The target was 3-demethoxyubiquinol 3-hydroxylase from Alphaproteobacteria.

Target sequence: MDFKERTLNKERIEEIIRVDHAGEHGATAIYKGTLDILNLYGDEETKRIIKEMAEGEKKHVNEFNKLIKDRSIRPTALLPFWKITGYSLGALSAIYGKQAIMACTEAVEEVIDKHYSNQIEELEESGFEKDLLESIKEFHAEEVEHETIARQEGGEASPFISFFKDVVRFGCRGAIKISEKI

Starting nanobody (numbered sequentially, not by an antibody scheme): QVQLQESGGGLVQAGGSLRLSCTTSGFTSSLYSVSWFRQAPGEEREFVGAIFQSTGYTYYADSVKGRFTISRDNAKNTFYLQMNSLKTEDTAVYYCAALKYPVYDITLPEEYDYWGQGTQVTVSS

In silico complex, binder last:
Amino acid sequence: MDFKERTLNKERIEEIIRVDHAGEHGATAIYKGTLDILNLYGDEETKRIIKEMAEGEKKHVNEFNKLIKDRSIRPTALLPFWKITGYSLGALSAIYGKQAIMACTEAVEEVIDKHYSNQIEELEESGFEKDLLESIKEFHAEEVEHETIARQEGGEASPFISFFKDVVRFGCRGAIKISEKI
Amino acid sequence: QVQLQESGGGLVQAGGSLRLSCTTSGFTSSLYSVSWFRQAPGEEREFVGAIFQSTGYTYYADSVKGRFTISRDNAKNTFYLQMNSLKTEDTAVYYCAALKYPVYDITLPEEYDYWGQGTQVTVSS
């Protein structure tokens, strides 16, 4: 048992909730942008898949909205920026078609997958916040499901799609780091 | 006790259809996914298709895509594999398998913790 080498304080818990709140709103905005375009000219199968993922994200958003309120945690100051950026990314991906949609989704969910995995490890080692830990585990499993679906539907990535995914991953990692603190 | 039980196997003529069922019981929590595998004599278990519990999303091996459909009846805790346009190559023992937790590659049989006993499907020419 190594509790003294890892410390989890109120400030760190607030950072976890703040960044996860921002991330769930960002993901919802991505799906919203994608669906708005798919409603105009989208393939019905792609639209159905994205719609199911978006419905799953509502549960995540609602839980983190409640945590922000109940614990009087300041939401990230960048929340409107992430919503606008997320919406734009989702919409632009959908304009380019199904492969871009699925590549975007896979890249975002891959970053979220790693992010939640790290938080789960941190919370488990602390022994604190068991209810938060259980929520994050449930949400992580659903994000891994979304990642797997996107990978399967996207097929083999071209060099251009692979580069696009790298850009999305880099942007998402940066957004997470900034949103923890701001 | 956690159990999966397949049913609905049998003999069918090529071009025909067959529906397999997998009834799950004894699980204390929701499953992550339920998958179908098959094993022909002398072969390794081969992934056929999967359904995710959260979204209901299904996906299939290329060899069966367009011919096989997975569905579920949550009220009966039962998963179905509808097999259409059957070929003699589809002859195998069919297994359902379940995951409680995510894994990296759901197509690998070694990732699965829970298995049914199998049901024989034989497609004659």
């Amino acid at each position: 048992m190594d509790f003294k080498e890892r410390t989890l304080n109120k400030e760190r818990i607030e950072e976890i909730i703040r960044v996860d709140h921002a991330g769930e709103h960002g993901a919802t905005a991505i799906y919203k942008g994608t669906l708005d375009i798919l409603n105009l000219y989208g393939d019905e199968e792609t639209k159905r898949i994205i719609k199911e993922m978006a419905e799953g994200e509502k549960k995540h958003v609602n839980e983190f909205n409640k945590l922000i309120k109940d614990r009087s945690i300041r939401p990230t100051a960048l929340l409107p920026f992430w919503k606008i950026t997320g919406y734009s990314l989702g919409a632009l991906s959908a304009i380019y078609g199904k492969q871009a949609i699925m590549a975007c989704t896979e890249a975002v969910e891959e970053v979220i997958d790693k992010h939640y995995s790290n938080q789960i490890e941190e919370l488990e080692e602390s022994g604190f916040e068991k209810d938060l830990l259980e929520s994050i585990k449930e949400f992580h499993a659903e994000e891994v499901e979304h990642e797997t679906i996107a990978r399967q539907e996207g097929g083999e990535a071209s060099p251009f799609i692979s580069f696009f995914k790298d850009v999305v991953r880099f942007g998402c990692r940066g957004a997470i780091k900034i949103s923890e603190k701001i | 006790q956690v159990q999966l039980q397949e049913s609905g196997g049998g003999l069918v003529q090529a071009g025909g259809s067959l529906r397999l069922s997998c009834t799950t019981s004894g699980f204390t929590s929701s499953l992550y996914s339920v998958s179908w595998f098959r094993q022909a004599p002398g072969e390794e278990r081969e992934f056929v298709g999967a359904i995710f519990q959260s979204t209901g999303y299904t996906y299939y091996a290329d060899s069966v895509k367009g011919r096989f459909t997975i569905s579920r009846d949550n009220a009966k805790n039962t998963f179905y594999l509808q097999m259409n346009s059957l070929k003699t190559e589809d002859t195998a023992v069919y297994y359902c398998a379940a995951l409680k937790y995510p894994v990296y590659d759901i197509t690998l049989p070694e990732e699965y913790d829970y298995w049914g006993q199998g049901t024989q499907v034989t497609v004659s020419s």

All structures and binding changes described here were predicted by computer, and none was measured in the lab.

## Variant 1: Y57K

In the binder's CDR2 loop, Tyr57 lay against target Ile149 and Glu153 and hydrogen-bonded to the latter. Our calculations indicated that Y57K strongly disfavored complex formation. The variant could not be placed reliably on the target. Lysine may look attractive beside a glutamate, but its charged tip was probably a poor exchange for nonpolar cover over Ile149.

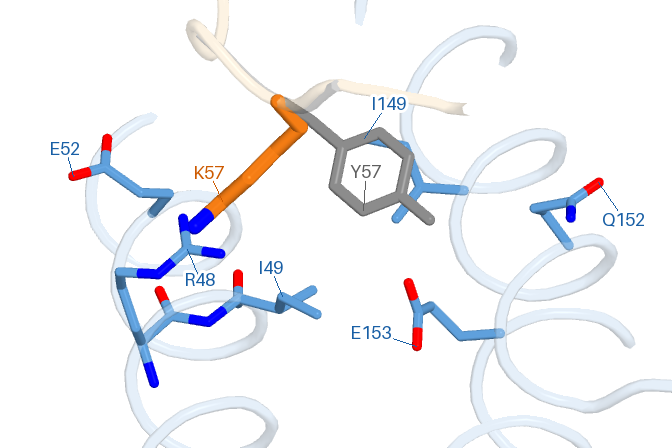
Y57K laid onto the earlier pose, with the old side chain gray, the new one orange, and target residues, including Ile149 and Glu153, blue. Only one of the repeated predictions is pictured each time, with dashes for its possible hydrogen bonds; only those that persist from model to model count as bonds in the text.

## Variant 2: F52K

Binder Phe52, also in CDR2, rested on target Glu145, Thr148 and Ile149. With F52K, the predicted interaction was severely undermined, and no dependable binding arrangement emerged. Residues three or four apart share a face of a helix, and the ring likely covered this face in a way that a flexible, charged chain could not.

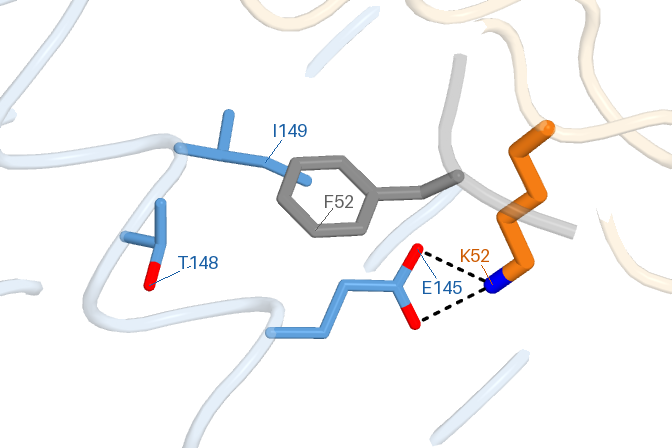
F52K beside target Glu145, Thr148 and Ile149.

## Variant 3: P102L

In CDR3, binder Pro102 touched target Ala141 and Val144. Carrying P102L, the binder was predicted to attach less firmly. Leucine met Val144 and Glu145 instead, the binder shifted, and its Tyr32 and Thr55 stopped packing against Glu145. Proline's compact, rigid ring may have helped seat the loops.

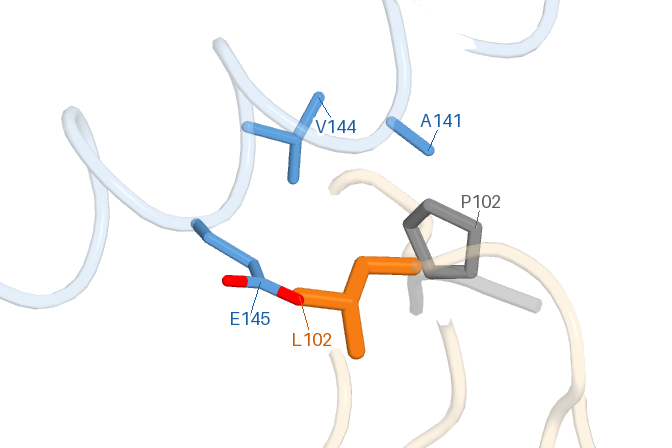
P102L beside target Ala141, Val144 and Glu145.

## Variant 4: F52D

This substitution put aspartate in place of the binder's Phe52 ring, over target Glu145, Thr148 and Ile149. In the predictions, F52D appeared to impair binding greatly. The variant had no well-defined position, plausibly because aspartate removed nonpolar surface and brought a negative charge near Glu145. The starting design remained the running best.

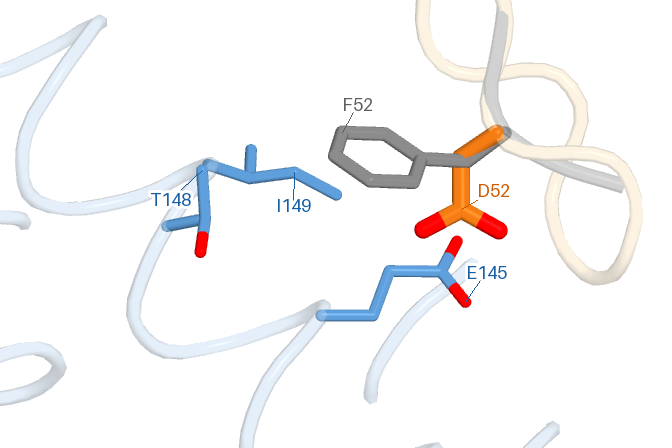
F52D laid onto the earlier pose, with target Glu145, Thr148 and Ile149.

## Variant 5: Y32F

Binder Tyr32, in CDR1, contacted target Ala141 and Glu145, and phenylalanine differs from it only by lacking the hydroxyl. Our calculations indicated that Y32F strongly favored complex formation, making this variant the running best.

The binder shifted, setting Phe32 against target Val144, Glu145 and Thr148. Binder Ser54 gained hydrogen bonds to Glu145 and binder Thr55 reached target Glu142, while binder Tyr57 and Pro102 lost their packing against target Glu153 and Ala141, respectively. A hydroxyl is costly to bury without a partner, so its removal may have let the ring settle more comfortably on the helix.

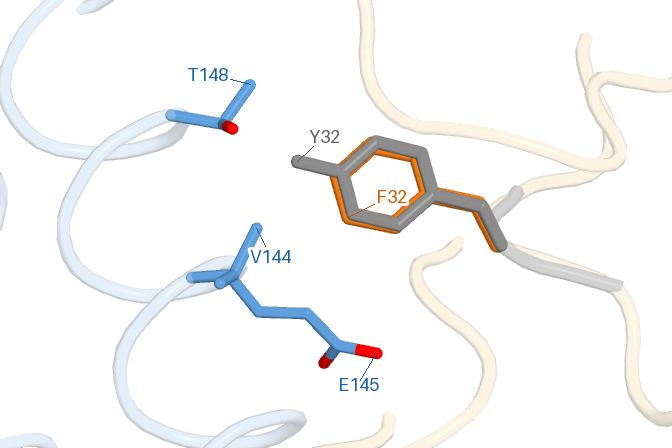
Y32F with the old binder laid onto the new pose, beside target Val144, Glu145 and Thr148.

## Variant 6: F52K

With Y32F in place, binder Phe52 still covered target Glu145, Thr148 and Ile149. Due to F52K, the modelled interaction was badly undermined, leaving no trustworthy complex to inspect. The improvement in CDR1 apparently could not compensate for losing this ring.

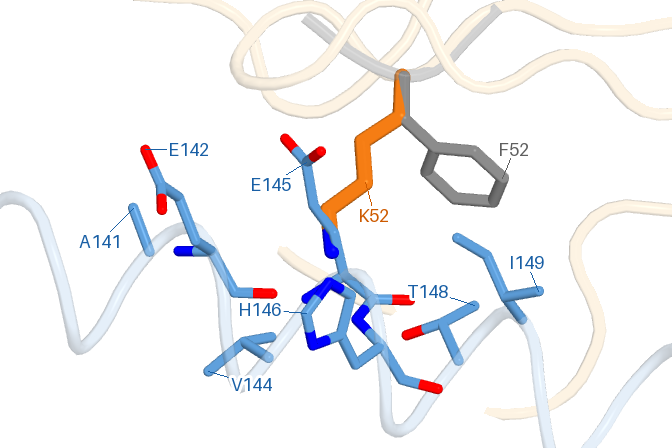
F52K laid onto the earlier pose, with target residues including Glu145, Thr148 and Ile149.

## Variant 7: Y104P

In the running best, Tyr104 of CDR3 leaned on target Arg151 and made backbone hydrogen bonds to Arg151 and Gln152. Carrying Y104P, the binder was expected to attach less firmly.

Proline kept no consistent contact, and the binder moved. Some starting contacts returned, while binder Phe32 lost target Val144, binder Thr55 lost target Glu142, and binder Ser54 lost a hydrogen bond to target Glu145. Proline lacks a backbone NH and restricts loop shape, either of which could have disrupted the bonding at position 104.

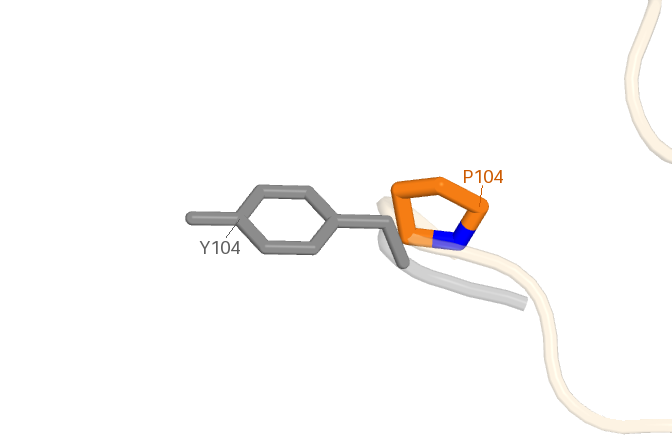
Y104P with the old binder laid onto the new pose and no target residue close enough to draw.

## Variant 8: S54L

Binder Ser54, in CDR2, hydrogen-bonded to target Glu145 through both backbone and side chain. S54L appeared to improve predicted binding, and it joined Y32F in the running best. Leucine kept the backbone bond and packed against target Ala141, Glu142 and Glu145. Even glutamates offer nonpolar carbon along their stems, and contact with this surface probably outweighed the lost hydroxyl bond.

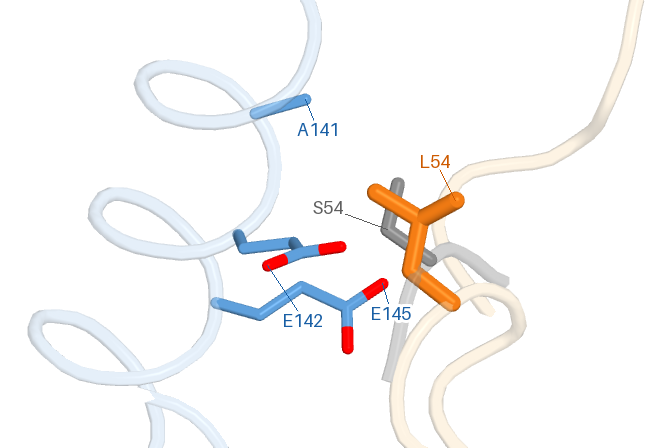
S54L beside target Ala141, Glu142 and Glu145.

## Variant 9: L54A

Binder Leu54, lying against target Ala141, Glu142 and Glu145, was next trimmed to alanine. Our calculations indicated that L54A was roughly neutral toward complex formation, so leucine stayed. Alanine kept the same contacts, and binder Gln53 and Val103 gained backbone hydrogen bonds to target Glu145 and Arg151, respectively. Leucine's bulk thus seemed dispensable, although the added bonds may have offset a small loss.

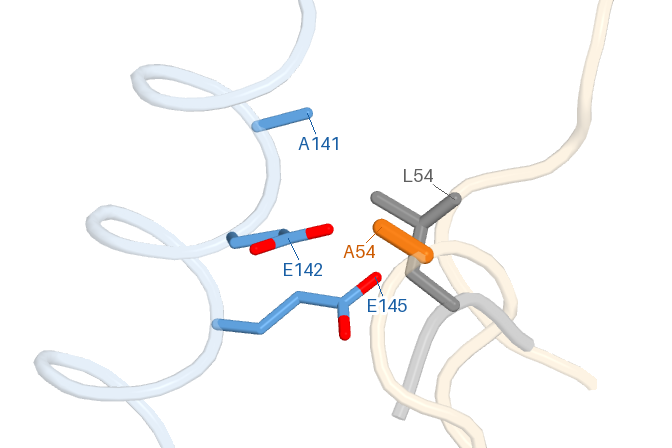
L54A beside target Ala141, Glu142 and Glu145.

## Variant 10: V103T

Binder Val103, in CDR3, only grazed target Thr148 and Arg151. With V103T, the predicted interaction was essentially undisturbed, and valine was retained. The similarly shaped threonine brushed the same residues, probably too lightly for its polarity to matter.

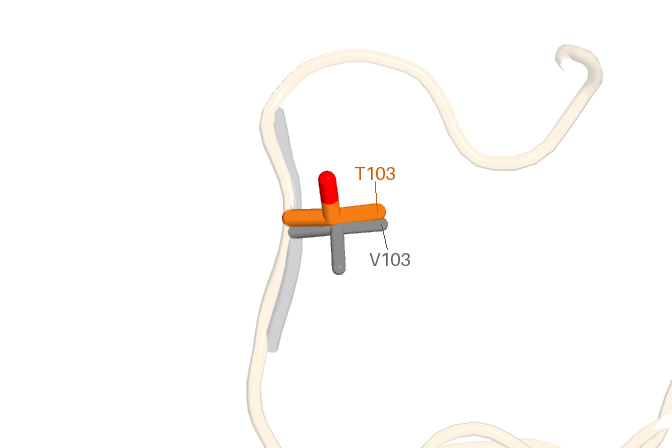
V103T, with no target residue close enough to draw.

## Variant 11: T107I

Further along CDR3, binder Thr107 made only glancing contact with target Gln152. Carrying T107I, the binder was predicted to attach about as firmly as before, and the substitution was not kept. Isoleucine was just as marginal, suggesting that added hydrophobicity does little without a surface to bury it against.

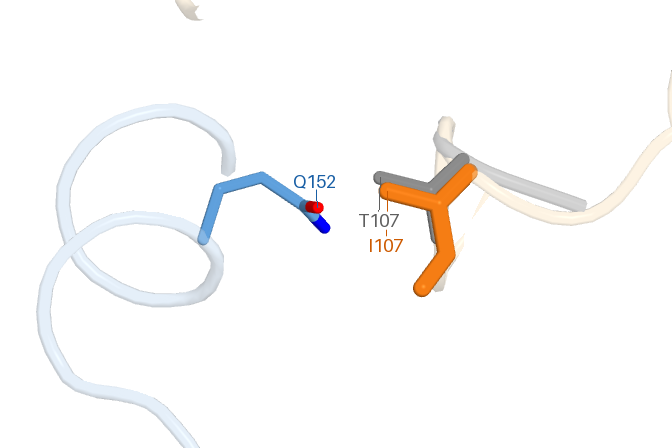
T107I beside target Gln152.

## Variant 12: Y57M

Binder Tyr57 now rested on target Ile49 and Ile149 and still hydrogen-bonded to Glu153. In the calculations, Y57M appeared to improve binding, and it entered the running best. Methionine gave up the hydrogen bond but nestled among target Ile49, Glu52, Met53 and Ile149, while Lys65 of the binder's framework gained packing against target Glu45. Flexible like lysine but uncharged, methionine likely suited this largely nonpolar patch.

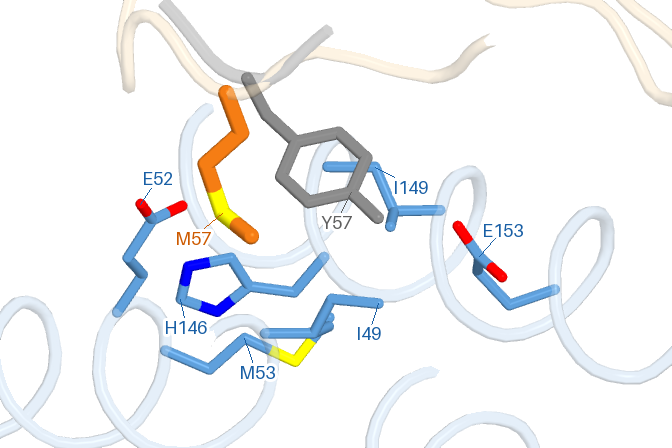
Y57M among target residues including Ile49, Glu52, Met53 and Ile149.

## Variant 13: F32L

Binder Phe32 lay across target Val144, Glu145 and Thr148. Our calculations indicated that F32L strongly disfavored complex formation. Leucine touched the same residues, so the local contacts alone did not explain the drop. Elsewhere, binder Lys65 lost its packing and salt bridge with target Glu45, and binder Tyr104 lost its backbone bond to target Arg151. The flat ring may have positioned the binder for these distant contacts.

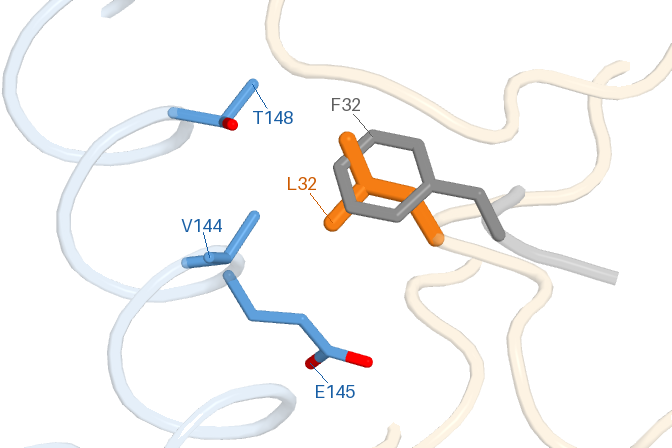
F32L beside target Val144, Glu145 and Thr148.

## Variant 14: M57N

Binder Met57 spanned target Ile49, Glu52, Met53 and Ile149. Due to M57N, the computed interaction was severely undermined. Asparagine reached only Ile149, and binder Leu54 lost its packing against target Glu145. The new side chain was probably both too short and too polar for the patch.

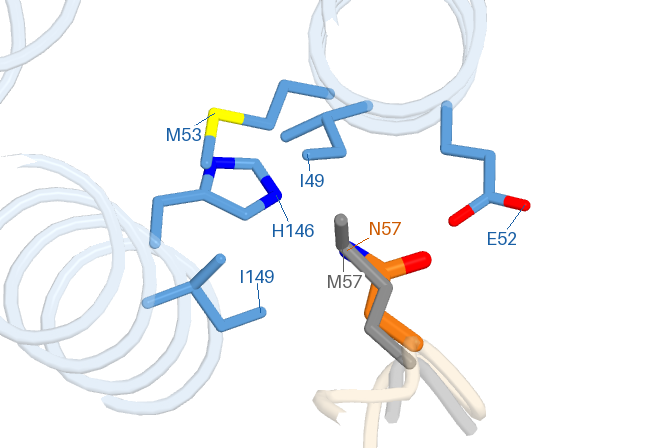
M57N among target residues including Ile49, Glu52, Met53 and Ile149.

## Variant 15: Y101E

Binder Tyr101, in CDR3, had no lasting contact with the target. Carrying Y101E, the binder was expected to attach with about equal firmness, and tyrosine stayed. Glutamate found no regular partner either, which likely explains why so large a chemical change was tolerated.

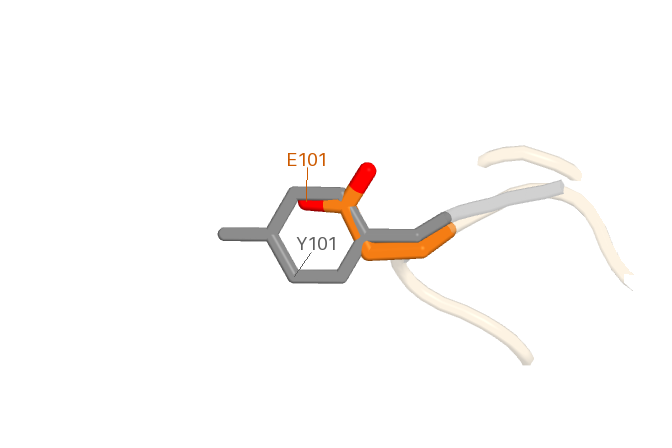
Y101E, with no target residue close enough to draw.

## Variant 16: F52K

The running best now carried Y32F, S54L and Y57M, with its Phe52 still on target Glu145, Thr148 and Ile149. F52K appeared to impair predicted binding sharply. Once again the binder could not be placed with confidence, suggesting that the changes at nearby CDR2 positions had not made the ring redundant.

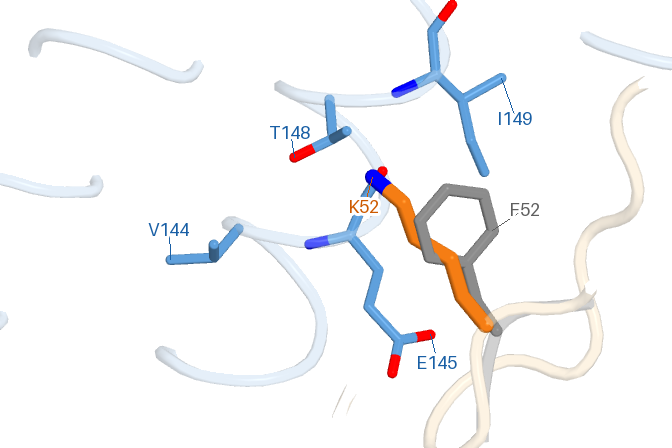
F52K laid onto the earlier pose, with target Val144, Glu145, Thr148 and Ile149.

## Variant 17: T55Y

Binder Thr55, in CDR2, touched target Glu142 and Glu145, bonding to the latter through backbone and hydroxyl. Our calculations indicated that T55Y disfavored complex formation, so threonine stayed. Tyrosine added contacts with target Gly56 and His146 and a hydrogen bond to Glu142. However, the side-chain bond to Glu145 disappeared, as did binder Leu54's packing on that residue. A close fit around Glu145 apparently mattered more than wider reach.

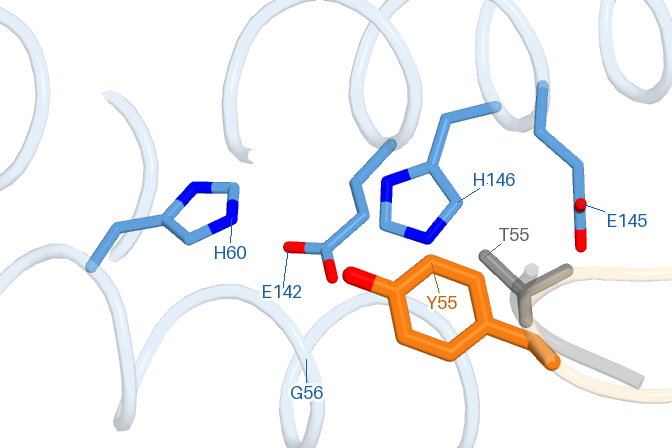
T55Y beside target Gly56, His60, Glu142, Glu145 and His146.

## The overall best and what the predictions favored

The overall best design carried Y32F, S54L and Y57M. It had a confidently modelled interface and was predicted to bind far better than the start.

Final sequence: QVQLQESGGGLVQAGGSLRLSCTTSGFTSSLFSVSWFRQAPGEEREFVGAIFQLTGMTYYADSVKGRFTISRDNAKNTFYLQMNSLKTEDTAVYYCAALKYPVYDITLPEEYDYWGQGTQVTVSS

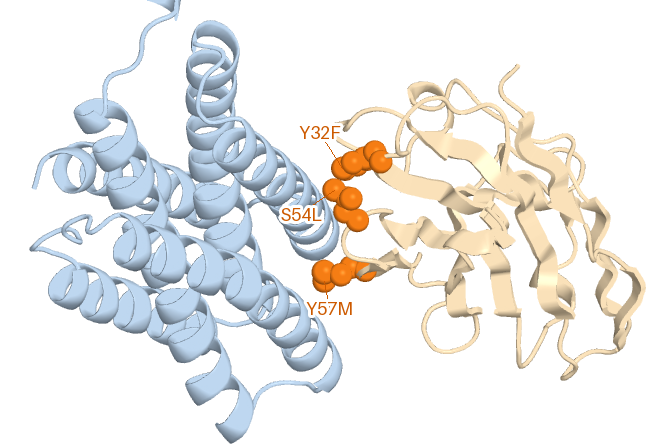
The whole final complex, with the target pale blue, the binder pale orange and the side chains changed by Y32F, S54L and Y57M as orange spheres.

The predictions favored uncharged, well-fitted side chains along the target's helical surface from Ala141 to Glu153, despite its many glutamates. Phenylalanine was preferred at binder positions 32 and 52, over tyrosine or leucine at the first and over either charge at the second. Position 57 did best with a long, flexible, nonpolar methionine linking target Ile49 and Met53 to Ile149, and poorly with lysine or asparagine.

Around target Glu145, the models favored a nonpolar residue at binder position 54, whether leucine or alanine, and a small hydrogen-bonding threonine at 55 over a bulky tyrosine. In CDR3, they favored keeping proline at 102 and avoiding it at 104, whose backbone bonded to target Arg151 and Gln152. Binder Tyr59, Lys65 and Ile106 also contacted the target but were never varied, while the substitutions tried at the peripheral positions 101, 103 and 107 made little predicted difference.